The target was the DUF402 domain-containing protein from Mucilaginibacter.

Target sequence: MIYPISYKEIDPNIEFYSEVITLHHEAEQYLDSFIWCKAIKKSYLYTNIGKVFCIFLFEIENISSPKDCFLWVVVGDIPTIYLDTFGPKTTVEVLEDYVNLSQDWINHIKNGQSVNDCYPFNAKPTVELAELLEKKISFMRATLINNIEEIVFKIPS

Starting minibinder sequence: MSLPQFALDAMRKMLAKARADPNNERLQRFRIKIIVAMIKYFLKEEGTDPDVKAIAEKYKEMLDNPEPLSLEEVEALFDTIYDLYNQ

In silico complex, binder last:
């Protein structure tokens, strides 16, 4: 199977994809929480490692910005974020942004500072979570960013 | 989940992905490279444990030169590490 994979083509009976389906549901619930996300039209799996993380591209109906109809969502055993497609264009760039943005969030929490000026992560800003997340993103930076297959955003047909 | 389990789960899932898609040789080399990078990082981070240190020393040449490694060799090394942490 070659990335990106249209979500509708993912076979729910293959064990490898059961975790992808679970995380896709979490990503949908996350996007549904935003009033500007009127509808999810289509989605694509760009890469994943089991339930550790998935990178999805979502095509949405965006009330507030109709021409902004594509979003990256990073979801897994790490706090969820979305990113617009005007910034990162590849899976590697998405992970780099994830790591850089989360490090800033972590640093604020560990220094007793508010995260209100940080990029929003879908998680409670606790020192316990920040310390664990810092170990996870250090692992991801050391092992994935320079080695993972780079999949380029392509406007789906 | 804890960092050791997060990293072990990542390695296990990359191995499972590699086993499920055997026909793409270039992608398989990519996956093996990632798994070896994960193993090296894990052995370094857990390196105060003498059993982990022993594994790191025993397999140093293999980990430093992963190009010729088969999936079976990498899986066997992973199983050695996994057994330390899950029994």
């Amino acid at each position: 199977m070659i990335y990106p994979i249209s979500y509708k083509e993912i076979d729910p009976n293959i064990e490898f994809y059961s975790e992808v389906i679970t995380l896709h549901h979490e990503a949908e619930q996350y996007l549904d929480s935003f009033i500007w996300c009127k509808a999810i039209k289509k989605s694509y799996l760009y890469t994943n490692i089991g339930k550790v993380f998935c990178i999805f591209l979502f095509e949405i109906e965006n009330i507030s910005s109709p021409k902004d109809c594509f979003l990256w969502v990073v979801v897994g055993d790490i706090p969820t974020i979305y990113l617009d497609t005007f910034g990162p264009k590849t899976t590697v760039e998405v992970l780099e942004d994830y790591v850089n943005l989360s490090q800033d969030w972590i640093n604020h929490i560990k220094n007793g500072q508010s995260v209100n000026d940080c990029y929003p992560f879908n998680a409670k800003p606790t020192v316990e979570l920040a310390e664990l997340l810092e170990k996870k993103i250090s692992f991801m930076r050391a092992t994935l960013i320079n080695n993972i297959e780079e999949i380029v955003f392509k406007i789906p047909s | 989940m804890s960092l050791p389990q997060f990293a072990l789960d990542a390695m296990r899932k990359m191995l499972a992905k590699a086993r499920a898609d055997p026909n793409n040789e270039r992608l398989q080399r990519f996956r093996i490279k990632i798994i070896v990078a994960m193993i090296k990082y894990f052995l370094k981070e857990e390196g105060t444990d003498p059993d982990v240190k022993a594994i790191a020393e025993k397999y140093k040449e293999m980990l430093d030169n992963p190009e010729p490694l088969s999936l079976e060799e990498v899986e066997a090394l992973f199983d050695t590490i996994y057994d330390l942490y899950n029994q």

None of these binders was made or assayed, so every structure and every effect on binding is a prediction.

## Step 1: Y41S

Predicted affinity decreased with Y41S, in the binder's second helix. The tyrosine had lain against S138, F139, A142 and T143 on a target helix, and with serine the binder could no longer be placed on the target with confidence. A small polar side chain probably could not cover the surface that the ring had buried. The starting sequence remained the working design.

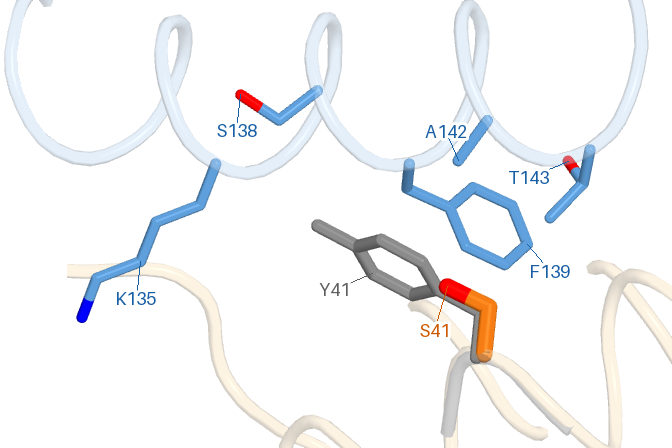
Y41S, with the variant laid onto the earlier design's pose, showing the old side chain in gray, the new one in orange and target residues K135, S138, F139, A142 and T143 in blue. Here and below, any dashes link polar atoms that lie close in one sampled model; the text goes by what most predictions agree on, which may be fewer bonds.

## Step 2: F6W

F6W, in the first helix, brought a large predicted loss and was dropped. The phenylalanine had sat among target residues V52, D77, I78, K136, F139 and M140, whereas the tryptophan variant yielded no reliable complex. This largely nonpolar pocket suited a single aromatic ring and presumably lacked room for the bulkier indole.

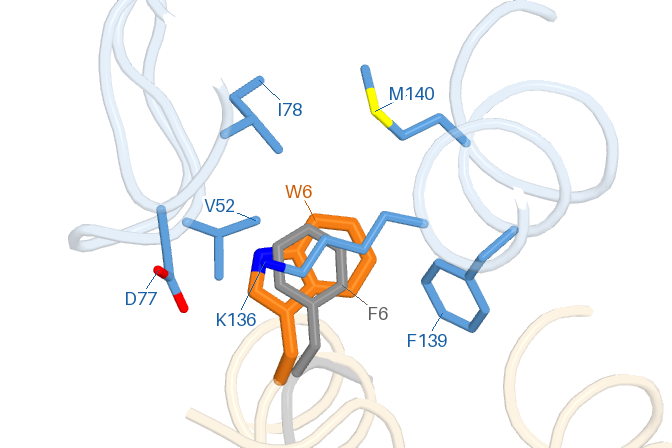
F6W among target residues V52, D77, I78, K136, F139 and M140.

## Step 3: D9N

Computed binding held level with D9N, in the first helix. The aspartate had rested on the target's V52, while asparagine only grazed V52 and K51. Nearby, the binder's K13 gained contact with target F16 and a hydrogen bond to its backbone. Removing the negative charge gave no net advantage, and D9 was retained.

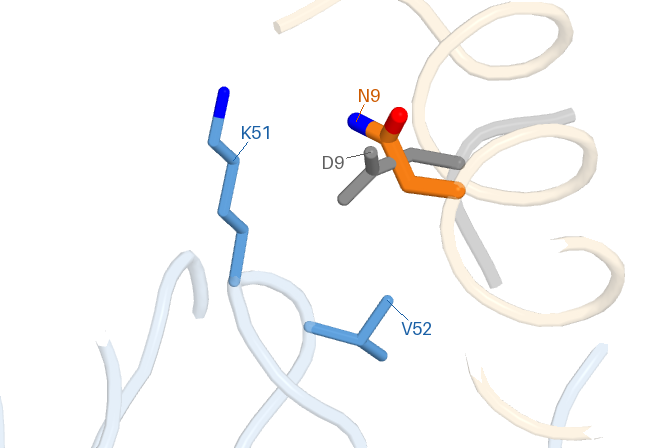
D9N beside target residues K51 and V52.

## Step 4: I34V

The second-helix change I34V scored about even with the working design and was not adopted. Isoleucine had reached N147 and I148 in a target loop, and valine, shorter by a carbon, reached only N147. The contact with I148 from this position therefore seemed to contribute little.

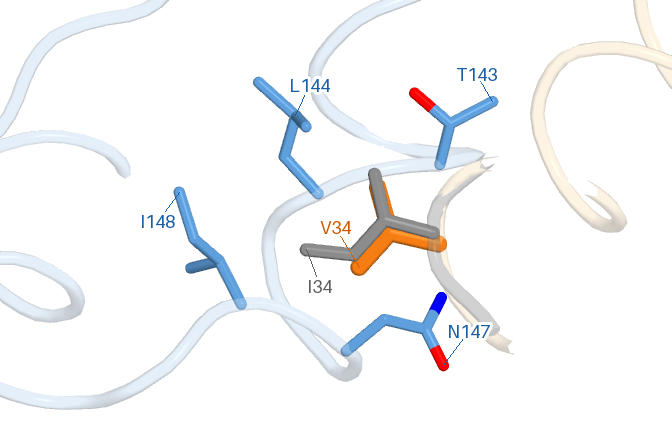
I34V with target residues T143, L144, N147 and I148.

## Step 5: Y41F

Y41F left predicted affinity essentially unchanged. Phenylalanine covered the same target residues as tyrosine, namely S138, F139, A142 and T143, although the binder's I34 slipped away from target I148. Set beside the serine variant, this suggested that the ring did the work at position 41 and that the hydroxyl was dispensable. The working design kept its tyrosine.

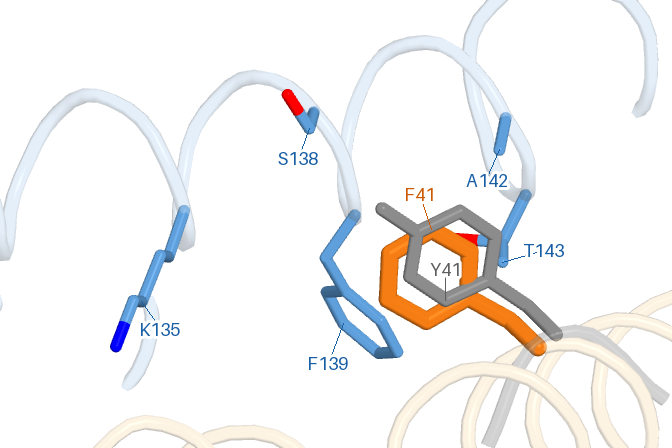
Y41F against target residues S138, F139, A142 and T143.

## Step 6: A7W

A7W, in the first helix, was predicted to impair binding and was set aside. The alanine's methyl group had met the target's F139, and no dependable arrangement of the two proteins emerged with tryptophan. Since the binder's F6, A10, M38 and Y41 also gathered around F139, there was probably no space for another large ring.

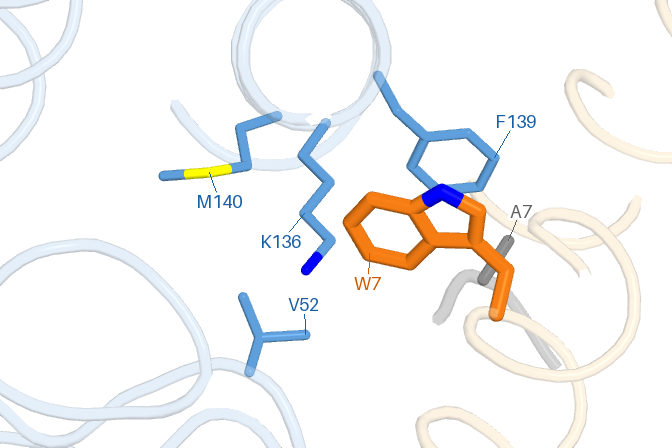
A7W near target residues V52, K136, F139 and M140.

## Step 7: F30R

Computed binding went up sharply with F30R, in the second helix, and the variant became the working design. Phenylalanine had leaned on the target loop formed by N147, I148 and E149. Arginine instead donated a hydrogen bond to the backbone of N147, while the binder's M1 lost its backbone hydrogen bond to target D77.

A loop with an available carbonyl and an acidic residue plausibly suited a flexible, positively charged donor better than a nonpolar ring. No salt bridge to E149 appeared, however, so any help from that charge would have acted at longer range.

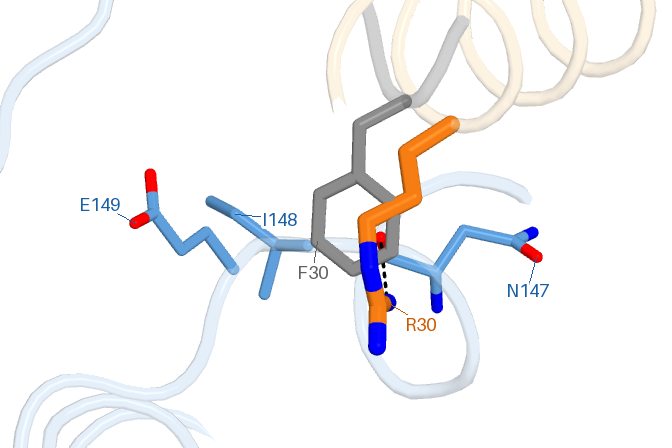
F30R beside target residues N147, I148 and E149.

## Step 8: P68K

P68K, in a binder loop, gave a predicted gain and was carried forward along with R30. Neither proline nor lysine made lasting contact with the target. Elsewhere, the binder's M1 and D9 came against target K51, and D9 also drew near the like charge of target E19. These mixed, distant shifts did not clearly explain the gain, which may have come through the binder's own conformation or overall charge.

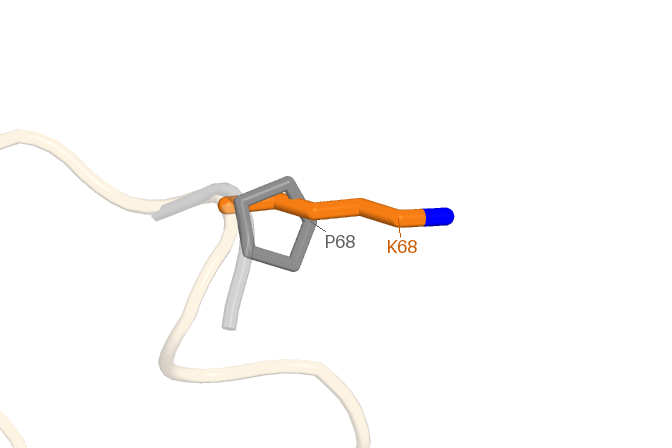
P68K, with no target residue close enough to be drawn.

## Step 9: A37V

With A37V, in the second helix, predicted affinity decreased steeply, so alanine stayed. Both side chains touched the target's T143. The losses appeared farther away, where the binder's K17 left target M1 and Y3, and its D21 lost a hydrogen bond to the backbone of target M1. The branched valine may have acted as a wedge at a close approach between helices, shifting the binder, and it is also a poorer helix former than alanine.

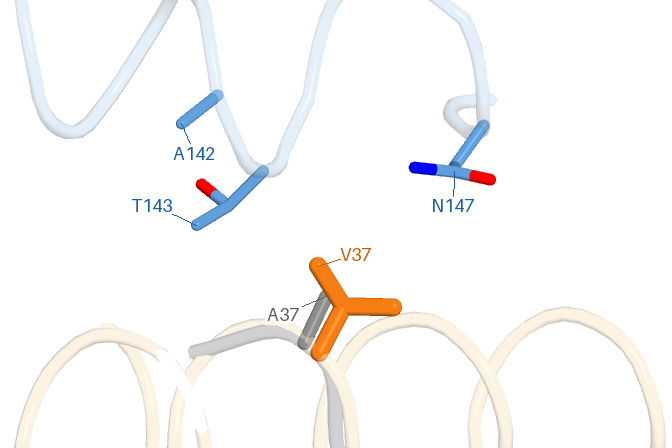
A37V facing target residues A142, T143 and N147.

## Step 10: F6M

F6M scored far below the working design and was rejected. Methionine held on to target V52, K136 and F139 but missed D77, I78 and M140, which the ring had also reached. The binder's L3 picked up target F139, while its D9 parted from target K51 and its K17 from target M1 and Y3. Taken with the tryptophan result, this implied that the pocket required the size and flat shape of phenylalanine as well as its hydrophobicity.

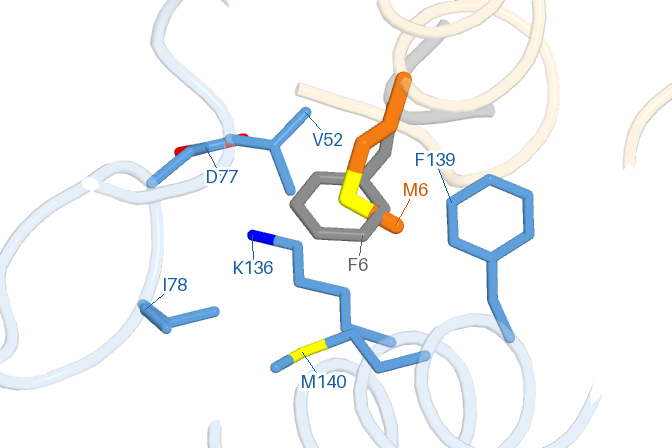
F6M among target residues V52, D77, I78, K136, F139 and M140.

## Step 11: S2Y

Computed binding went down with S2Y, just ahead of the first helix, and the change was discarded. Serine had brushed the target's L132, but tyrosine found no stable partner. The binder's M1 also lost target K51 and D77, and its D9 lost K51. The larger residue apparently disturbed the binder's N-terminal end without offering anything in return.

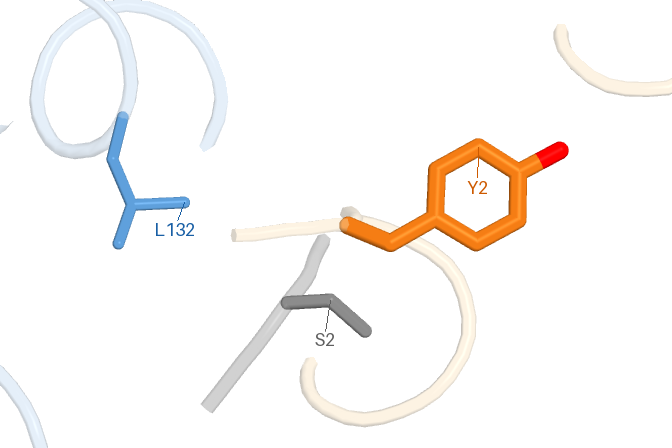
S2Y near target residue L132.

## Step 12: Y41F

Y41F, now made in the design carrying R30 and K68, had no appreciable effect on predicted affinity. The ring stayed on target S138, F139 and A142 but no longer met T143. The binder's F6 lost target M140, and its K17 lost target M1 and Y3. The hydroxyl thus appeared optional in both backgrounds, and with nothing gained, tyrosine remained.

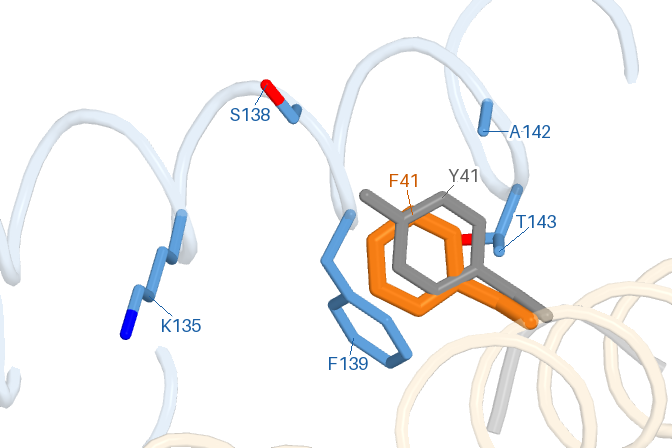
Y41F with target residues S138, F139, A142 and T143.

## Step 13: M38I

A large predicted loss followed M38I, in the second helix, and methionine was kept. It had stretched across target F139, T143 and L144, whereas isoleucine fell short of L144. The binder's A10 lost target F139 as its L3 gained it, and its D9 and K17 separated from target K51 and M1, respectively. Isoleucine is similar to methionine in volume but branches next to the backbone, so reach and flexibility were probably what mattered.

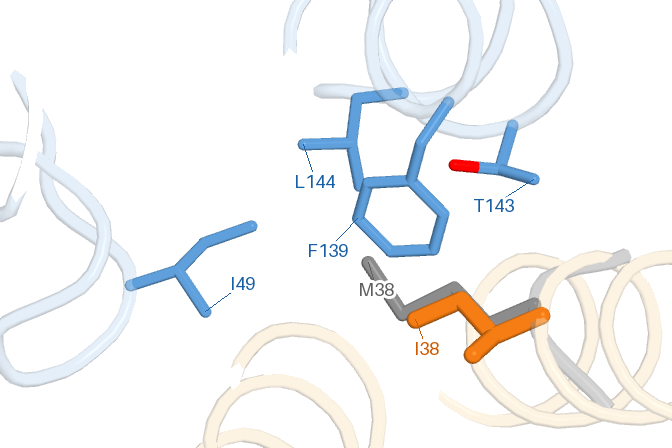
M38I among target residues I49, F139, T143 and L144.

## Step 14: K17E

The charge reversal K17E, in the first helix, left computed binding about where it had been and was not taken up. Lysine had touched target M1, Y3 and F16, with hydrogen bonds to Y3 and the backbone of N48. Glutamate preserved the interactions with Y3 and F16 but not the rest.

Elsewhere, the binder's R12 formed a salt bridge with target E15, and its A10 and K13 met target I49 and F16, respectively, while its M1 and L3 lost contacts. Gains and losses may simply have cancelled.

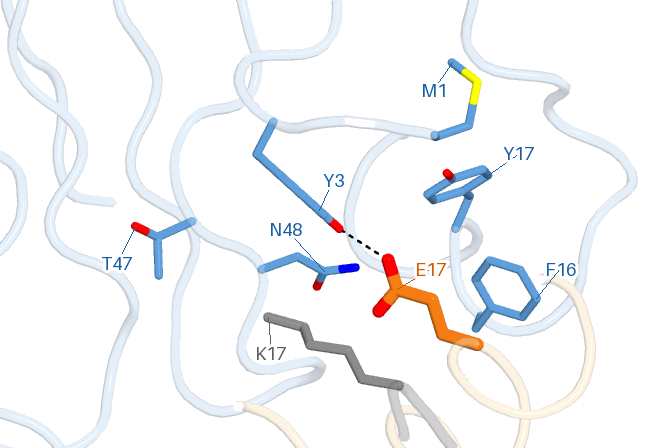
K17E with target residues M1, Y3, F16 and N48.

## Step 15: M38F

M38F was predicted to impair binding severely and went no further. Where methionine had fitted against target F139, T143 and L144, phenylalanine left the binder without a credible docked position. A rigid ring, like the branched isoleucine, seemed unable to follow a space that accommodated a slender, flexible chain.

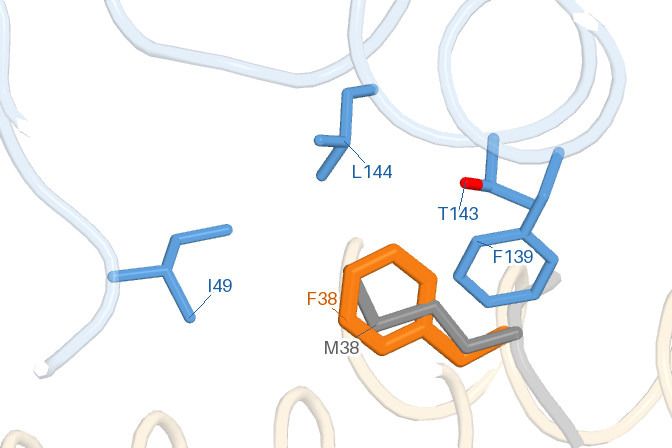
M38F beside target residues I49, F139, T143 and L144.

## Step 16: K13A

Predicted affinity increased with K13A, in the first helix, and the change entered the working design. Lysine had formed a salt bridge with target E19 and lain along I49 and G50, of which alanine kept only I49. However, the binder's D9 was now clear of the like-charged E19 and formed a salt bridge with target K51. The binder's K17 settled against target N48 and its A20 against target F16, although K17 left target M1 and the binder's own M1 left K51.

An exposed salt bridge often yields little once the cost of shedding water and ordering a long side chain is paid. The small, helix-favoring alanine may have let its neighbors seat more favorably.

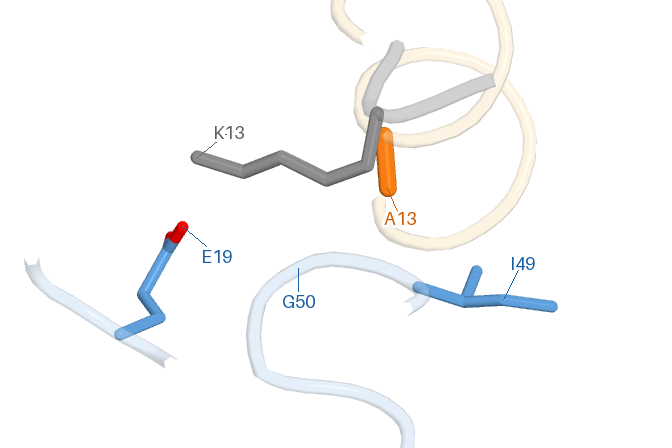
K13A near target residues E19, I49 and G50.

## Step 17: F6Q

Computed binding went down a long way with F6Q, so phenylalanine stayed. Glutamine touched only V52 and K136 of the target pocket, giving up D77, I78, F139 and M140. The salt bridge from binder D9 to target K51 also vanished, and new contacts, including those of binder R30 with target N147 and E149, did not compensate. A polar amide was probably costly to bury here and, like methionine, could not fill the space as the ring had.

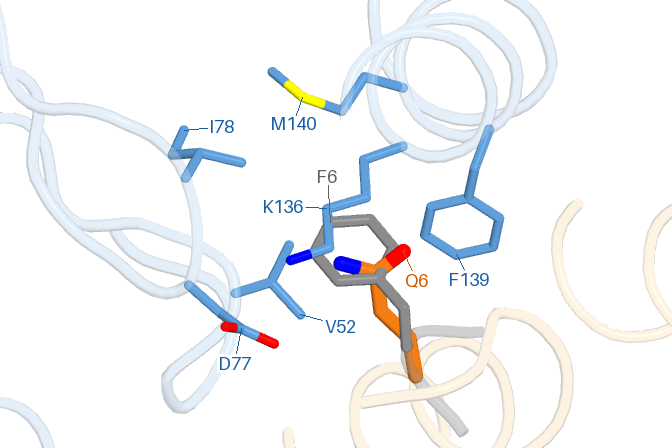
F6Q among target residues V52, D77, I78, K136, F139 and M140.

## Step 18: M14Y

M14Y, in the first helix, scored on a par with the working design and was not kept. Tyrosine maintained the methionine's contact with target I49 and extended to L144. The binder's M1 and L3 gained contacts too, but its K17 no longer rested on target N48, nor its I34 on target I148. The position seemed to have room for a ring without profiting from it.

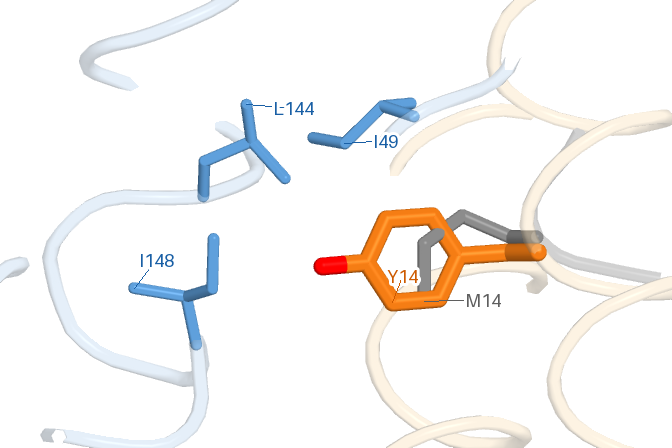
M14Y with target residues I49, L144 and I148.

## What the predictions favored

The best design of the series combined F30R, P68K and K13A, and its predicted binding stood far above that of the start, with a confidently modelled interface.

Final sequence: MSLPQFALDAMRAMLAKARADPNNERLQRRRIKIIVAMIKYFLKEEGTDPDVKAIAEKYKEMLDNPEKLSLEEVEALFDTIYDLYNQ

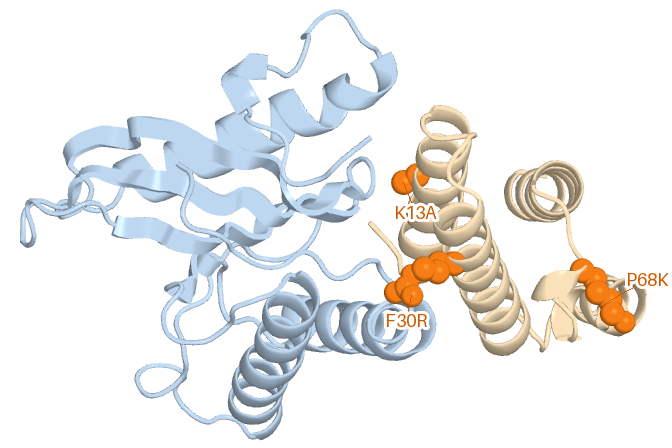
The whole final complex, with the target in pale blue, the binder in pale orange and the side chains that differ from the start as orange spheres.

The predictions favored a closely fitted nonpolar core around the target's F139. On the binder, this meant phenylalanine at position 6, an unbranched methionine at 38 and an aromatic ring at 41, with or without a hydroxyl. Alanine was preferred at 7 and 37, where the proteins apparently approached too closely for the larger residues tried.

Around that core, they favored arginine at binder position 30, donating hydrogen bonds to the backbone of target N147 and I148, and alanine at 13, with binder D9 paired to target K51. Lysine at binder position 68 helped without steady target contact. Binder positions 9, 14, 17 and 34 each tolerated the alternative tried, even a reversal of charge at 17.

The changes to avoid in the binder were added bulk at 2, 7 or 37, loss of the ring at 41, a branched or aromatic residue at 38, and a larger, more flexible or polar substitute at 6. Within the core, predicted binding appeared to depend on matching the target's shape, and a hydrophobic side chain alone was not enough.